# Mutational analysis of a nanobody designed against ribosomal protein bL21

The target was large ribosomal subunit protein bL21 from Pseudomonas aeruginosa.

Target sequence: MYAVIVTGGKQHKVTEGEFLKVEKLDVATGEAIDFDRVLLVANGEDVKIGLPVVEGAKVTAEVVSHGRHDKVRIIKFRRRKHHMKRQGHRQWFTEIKITGIQA

Starting nanobody sequence: EVQLLESGGGEVQPGGSLRLSCAASGFTVSTSLVSWYRQAPGKQREWVSIINPEDVIAYAESVKGRFTISRDNAKNTLYLQMSSLRAEDTAVYYCARPTSRGAVTVSDTSNVYWGQGTLVTVKP

Here is the predicted structure of the unmutated complex.
């Protein structure tokens, strides 16, 4: 059984018990969260798909942690000579555990 | 009036590929739930694939990894790219759109606009 949810402007295919990283959520570690913007719920061949959402569907999760992604390295060259300059950029995420899918 | 016109069917060898098209009129494909179904001789019509306006896509288990649904919004056309075709894929393929607004269950084929179908034959 899986669902497709939207959070942080991105779609995620999720299954119960799965851990995944999503756009930062303002919810404390250990707290529960509900996702009610559910676009699809599939249970084997029993597929329900929304236009755009499946009304009454909900995905429940627990916040596991908050963190930052690894740095992205960018190499720049300067005119007149080769000069390598490294730059880092990090994005915040929230790791969640899916605890239930309700169709 | 809503019309769905399938094309691209034909005969193909096992392992071959075909691309089915469904030209739509009377509605906008990009804002609709649109789907493919198929019916093998002597069998009930079965769901193959579906796409919604948010590009949420699902496939029947029997076709996952071999079939790809897509659409061309400028041409108001739905596609099914079929690859690695097998004898069991032989069927009449139908383009479909539900008549109702809102979420649908793919197994519920009541209240659906159907095309006339296009025959796909995978030769042994």
């Amino acid at each position: 059984m899986y669902a497709v949810i939207v959070t942080g402007g991105k779609q995620h295919k999720v299954t119960e018990g799965e851990f995944l990283k999503v756009e930062k959520l303002d919810v404390a570690t250990g707290e529960a969260i509900d996702f009610d913007r559910v676009l699809l719920v599939a249970n084997g061949e029993d597929v329900k798909i929304g236009l755009p959402v499946v009304e009454g569907a909900k995905v429940t999760a627990e916040v596991v942690s908050h963190g930052r992604h690894d740095k992205v390295r960018i190499i720049k060259f300067r005119r007149r000579k080769h000069h390598m300059k490294r730059q880092g950029h990090r994005q915040w995420f929230t790791e969640i555990k899916i605890t239930g899918i309700q169709a | 009036e809503v019309q769905l016109l399938e094309s691209g069917g034909g005969e193909v060898q096992p392992g071959g590929s075909l691309r089915l098209s469904c030209a739509a009129s009377g509605f906008t494909v990009s804002t609709s739930l649109v789907s493919w179904y198929r019916q093998a001789p002597g069998k009930q019509r079965e769901w193959v694939s579906i796409i919604n306006p948010e590009d949420v896509i699902a496939y029947a288990e029997s076709v996952k990894g071999r079939f790809t649904i897509s659409r061309d919004n400028a041409k108001n056309t739905l596609y099914l790219q079929m690859s690695s075709l097998r004898a069991e894929d032989t069927a009449v393929y139908y383009c479909a759109r539900p008549t109702s607004r809102g979420a649908v269950t793919v197994s519920d084929t009541s209240n659906v606009y159907w095309g006339q179908g296009t025959l796909v034959t995978v030769k042994p």

All structures were computed, so every effect on binding is a prediction rather than a measurement.

## 1. L33→I + E54→A

In the starting binder, L33 in CDR1 lay against target I49 and L51, while E54 in CDR2 hydrogen-bonded through its backbone to target Q11. The pair of mutations was predicted to strengthen binding, and this candidate became the running best.

Both new residues kept the same contacts. Isoleucine may have fitted the hydrophobic patch better, or alanine may have avoided the cost of partly burying a charge, but neither mutation was tested alone.

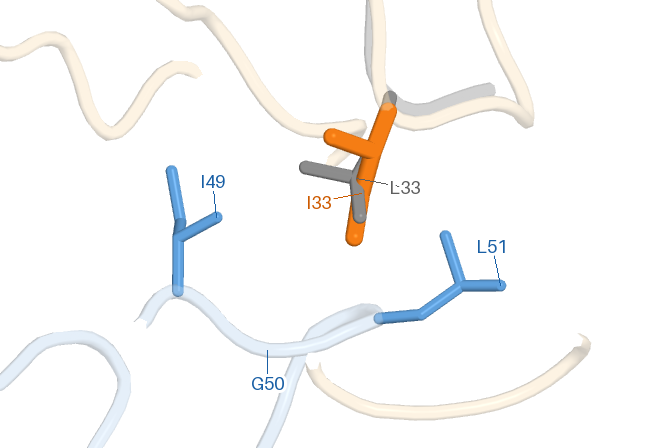
Binder mutation L33→I with target I49, G50 and L51, showing the old side chain in gray, the new one in orange and target residues in blue. Each close-up shows one of several predicted models, with close polar atoms joined by dashes; the discussion ignores those that don't recur across predictions.

## 2. A54→E + D55→G

Both mutations fell in CDR2, where A54 made the backbone hydrogen bond to target Q11 and D55 had no consistent partner on the target. Together they left predicted affinity about as it was, and neither was adopted.

The restored glutamate kept the bond and reached target L39 and P52, while the glycine formed no lasting contact. Binder E61 now sat near the similarly charged target E45, so repulsion may have offset the added packing.

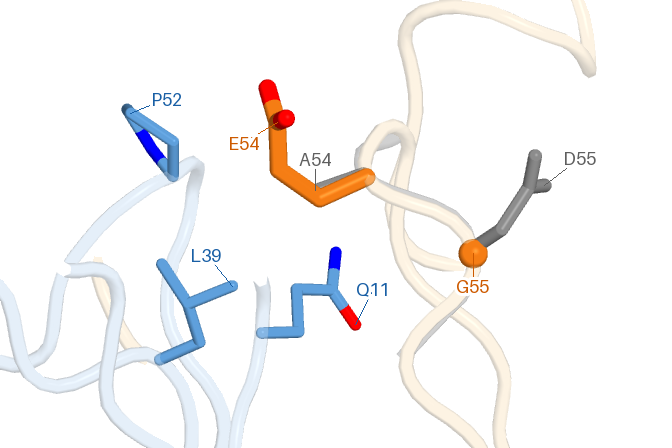
Binder mutations A54→E + D55→G with target Q11, L39 and P52.

## 3. A54→E + V56→L

This candidate replaced binder A54, the partner of target Q11, along with V56, a CDR2 residue resting against target V4, L39, L40 and I49. Its modelled binding was weaker than that of the running best, which was retained.

Leucine met the same four residues, but binder E54 lost the bond to target Q11 and only grazed target P52. Binder V106 and S107 gained contacts with target D46, and binder E61 again approached the like charge of target E45. Because glutamate had been tolerated in candidate 2, the longer leucine was the likelier cause, perhaps by displacing the loop.

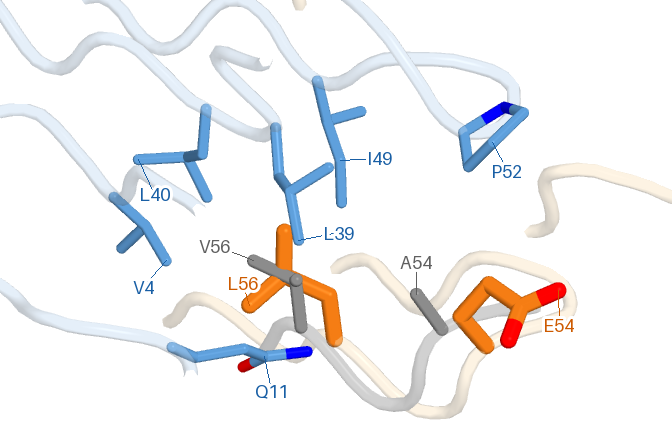
Binder mutations A54→E + V56→L with target V4, Q11, L39, L40, I49 and P52.

## 4. A54→Y

Binder A54, which engaged target Q11 through its backbone, was changed to tyrosine on its own. The mutation was predicted to disfavor complex formation and was not kept.

Tyrosine preserved the hydrogen bond and leaned on target P52. However, binder V56 lost contact with target V4, and binder A103 with target V54. Accommodating the ring may have shifted the binder enough to loosen its packing elsewhere.

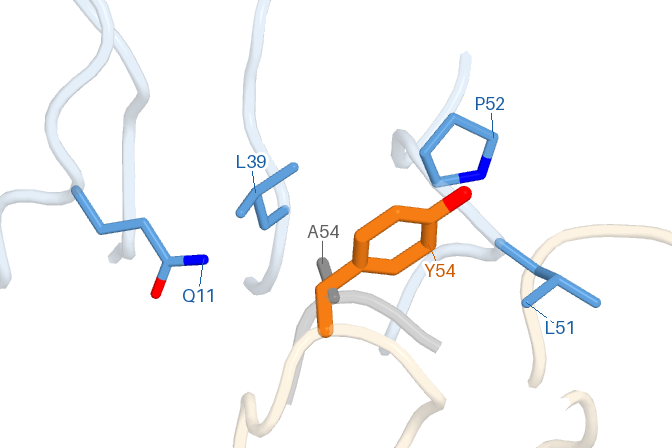
Binder mutation A54→Y with target Q11, L39, L51 and P52.

## 5. V56→W

Tryptophan replaced binder V56, which faced the hydrophobic cluster of target V4, L39, L40 and I49. Predicted affinity fell sharply, and the running best stood.

The binder could no longer be placed reliably on the target, so no new contacts could be assigned. Although tryptophan matched the nonpolar character of this surface, its indole ring was probably too large for the space.

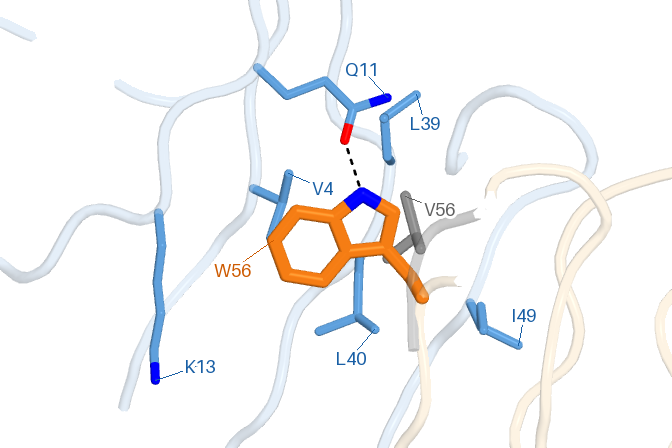
Binder mutation V56→W with target V4, Q11, K13, L39, L40 and I49.

## 6. I33→F + V106→L

Binder I33 contacted target I49 and L51, while V106 in CDR3 lay against target V47 and shared a main-chain hydrogen bond with it. Enlarging both residues greatly weakened computed binding, and the candidate was dropped.

No dependable model of the complex emerged. Phenylalanine may have crowded the hydrophobic patch, or the loss of a β-branched valine, which favors an extended backbone, may have upset pairing with the target strand. The two effects could not be separated.

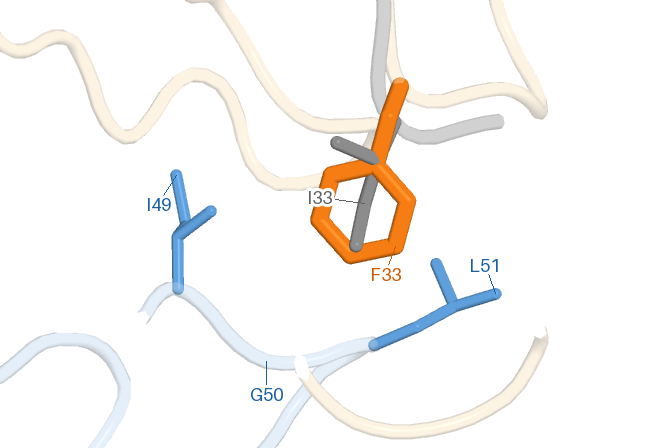
Binder mutation I33→F with target I49, G50 and L51.

## 7. S107→Y

S107 in CDR3, which made only marginal contact with target D46, was changed to tyrosine. The mutation lowered predicted affinity, so serine was retained.

The ring settled against target D46, binder T105 gained contact with target K48, and binder E61 came close to the negative charge of target E45. Covering a carboxylate with an aromatic ring can deprive it of water, which, along with the repulsion, may have outweighed the extra contact.

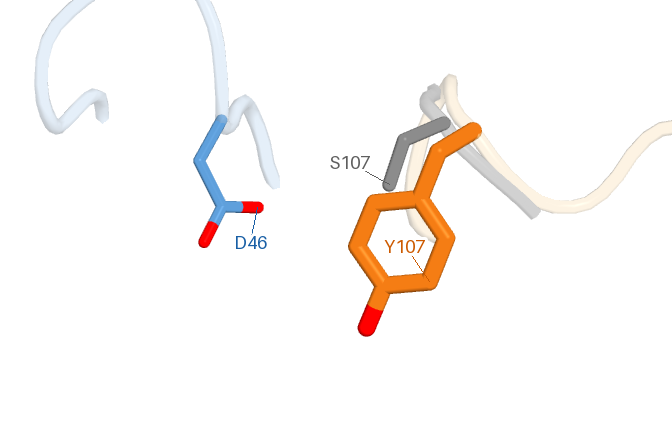
Binder mutation S107→Y with target D46.

## 8. V56→A

Alanine replaced binder V56, the CDR2 side chain touching target V4, L39, L40 and I49. This variant's modelled binding was slightly stronger than that of the running best, and V56→A was carried forward with L33→I + E54→A.

Alanine retained only the contact with target L39, but its neighbors gained others. Binder N52 hydrogen-bonded to the backbone of target P52, binder A54 reached target L39, and binder A58 met target V47. The smaller side chain probably let CDR2 sit closer, consistent with the poorer predictions for candidates carrying leucine or tryptophan here.

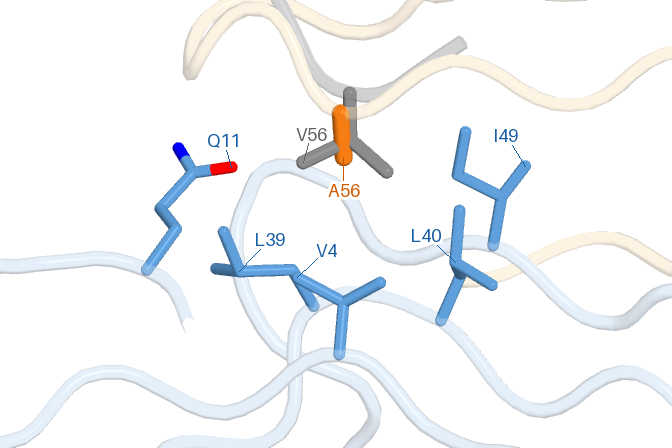
Binder mutation V56→A with target V4, Q11, L39, L40 and I49.

## 9. S107→T

In the updated running best, binder S107 formed a hydrogen bond with target D46. Replacing it with threonine was predicted to leave complex formation essentially unaffected, and the mutation was not adopted.

Threonine merely brushed target E45 and D46, and binder A58 lost its contact with target V47. The serine hydrogen bond therefore seemed to contribute little, as is common where water can supply an alternative partner.

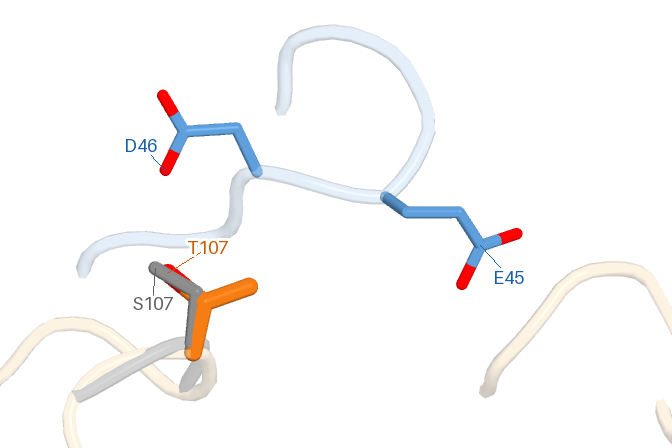
Binder mutation S107→T with target E45 and D46.

## 10. G102→K

Lysine was introduced at G102, a CDR3 residue in faint contact with target L51. Predicted affinity stayed about level, and the running best was unchanged.

Lysine likewise only skimmed target L51 and found no charged partner, although binder A56 gained contact with target L40. The long side chain probably pointed toward solvent, where it had little effect.

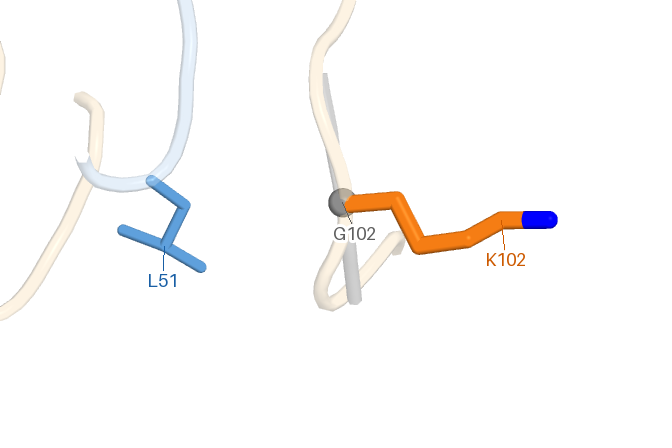
Binder mutation G102→K with target L51.

## 11. V104→Y

V104 in CDR3, whose backbone hydrogen-bonded to that of target I49, was replaced by tyrosine. The mutation slightly strengthened predicted binding and was incorporated into the running best.

The main-chain bond persisted and no new contact appeared, so the contacts did not explain the small gain. Both residues are comfortable in β-strands, which may be why the pairing survived.

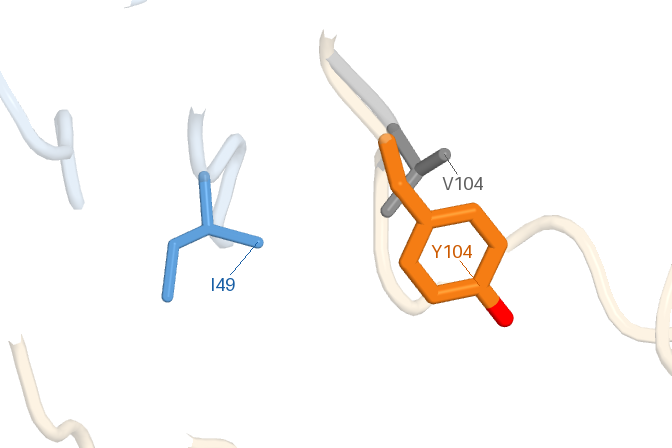
Binder mutation V104→Y with target I49.

## 12. A54→I

Binder A54, now touching target L39 as well as bonding to target Q11, was changed to isoleucine. Computed affinity decreased, and alanine was kept.

Isoleucine maintained both interactions and added contact with target P52, so no lost contact accounted for the decline. Taken with the tyrosine result, this suggested that bulky branched or aromatic groups fitted poorly here, whereas the more flexible glutamate could sometimes be accommodated.

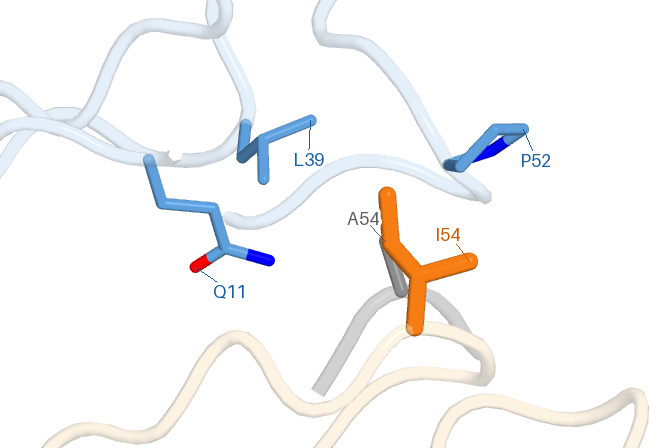
Binder mutation A54→I with target Q11, L39 and P52.

## 13. A56→L + A103→S

Binder A56 rested on target L39, and A103 in CDR3 lay against target K48 and V54. The double mutant was predicted to bind more weakly than the running best and was set aside.

Serine kept the same partners, while leucine spread across target V4, L39, L40 and I49. Binder V106 and S107 also gained interactions with target D46. However, the hydrogen bonds from binder N52 to target P52 and from binder A54 to target Q11 disappeared, as did the contact between binder I33 and target G50. The resemblance to candidate 3 suggested that leucine pushed CDR2 outward, though a contribution from serine could not be excluded.

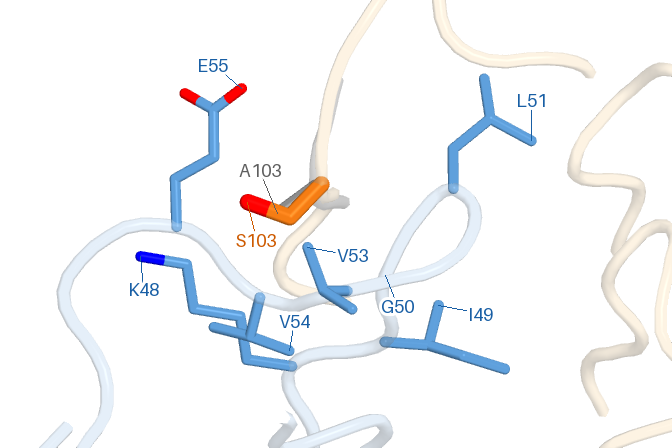
Binder mutation A103→S with target K48, I49, G50, L51, V53, V54 and E55.

## 14. A103→H

Histidine replaced binder A103, next to target K48 and V54. The models indicated little effect on complex formation, and the mutation was not carried forward.

Histidine kept both contacts. Binder Y104 gained packing against target I49, while binder A58 lost it against target V47, and these changes may have cancelled out. The position appeared to have room for a larger residue without benefiting from one.

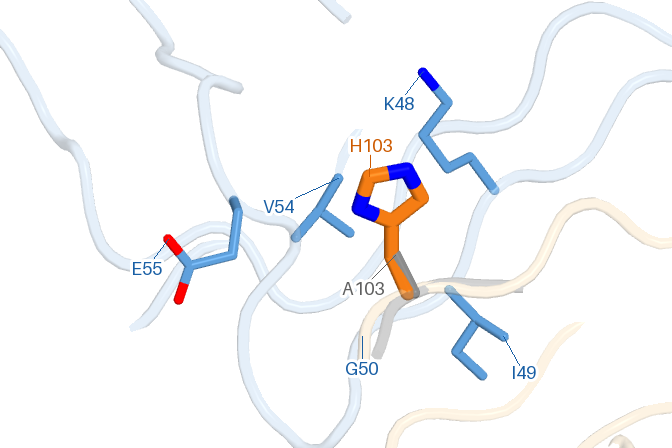
Binder mutation A103→H with target K48, I49, G50, V54 and E55.

## Final design and target preferences

The best design overall was candidate 11, carrying L33→I + E54→A + V56→A + V104→Y. Its predicted binding was far better than that of the starting nanobody, and its interface was modelled with confidence.

Final sequence: EVQLLESGGGEVQPGGSLRLSCAASGFTVSTSIVSWYRQAPGKQREWVSIINPADAIAYAESVKGRFTISRDNAKNTLYLQMSSLRAEDTAVYYCARPTSRGAYTVSDTSNVYWGQGTLVTVKP

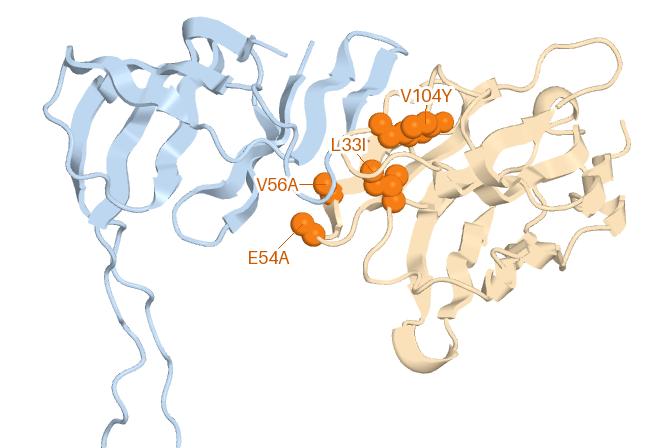
The whole final complex, with the target in pale blue, the binder in pale orange and side chains that differ from the start as orange spheres.

The predictions favored a binder that paired with the target strand at V47 and I49 and covered the adjacent hydrophobic surface. Binder Y104 and V106, both strand-compatible residues, supplied the backbone pairing. Binder I33, I50 and P53 provided nonpolar cover for target I49 and L51, while binder W47, A58 and V106 covered target V47. Binder N52 added hydrogen bonds to the backbone of target G50 and P52, and the backbone of binder A54 engaged target Q11.

Near target L39 the models preferred small side chains, with alanine at binder positions 54 and 56. They tolerated lysine at binder position 102, histidine at 103 and either small hydroxyl residue at 107. They disfavored tyrosine or isoleucine at 54, tryptophan and probably leucine at 56, tyrosine at 107, and the combination I33→F + V106→L. Overall, the predictions favored compact CDR2 side chains that preserved backbone hydrogen bonds over larger ones that touched more of the target.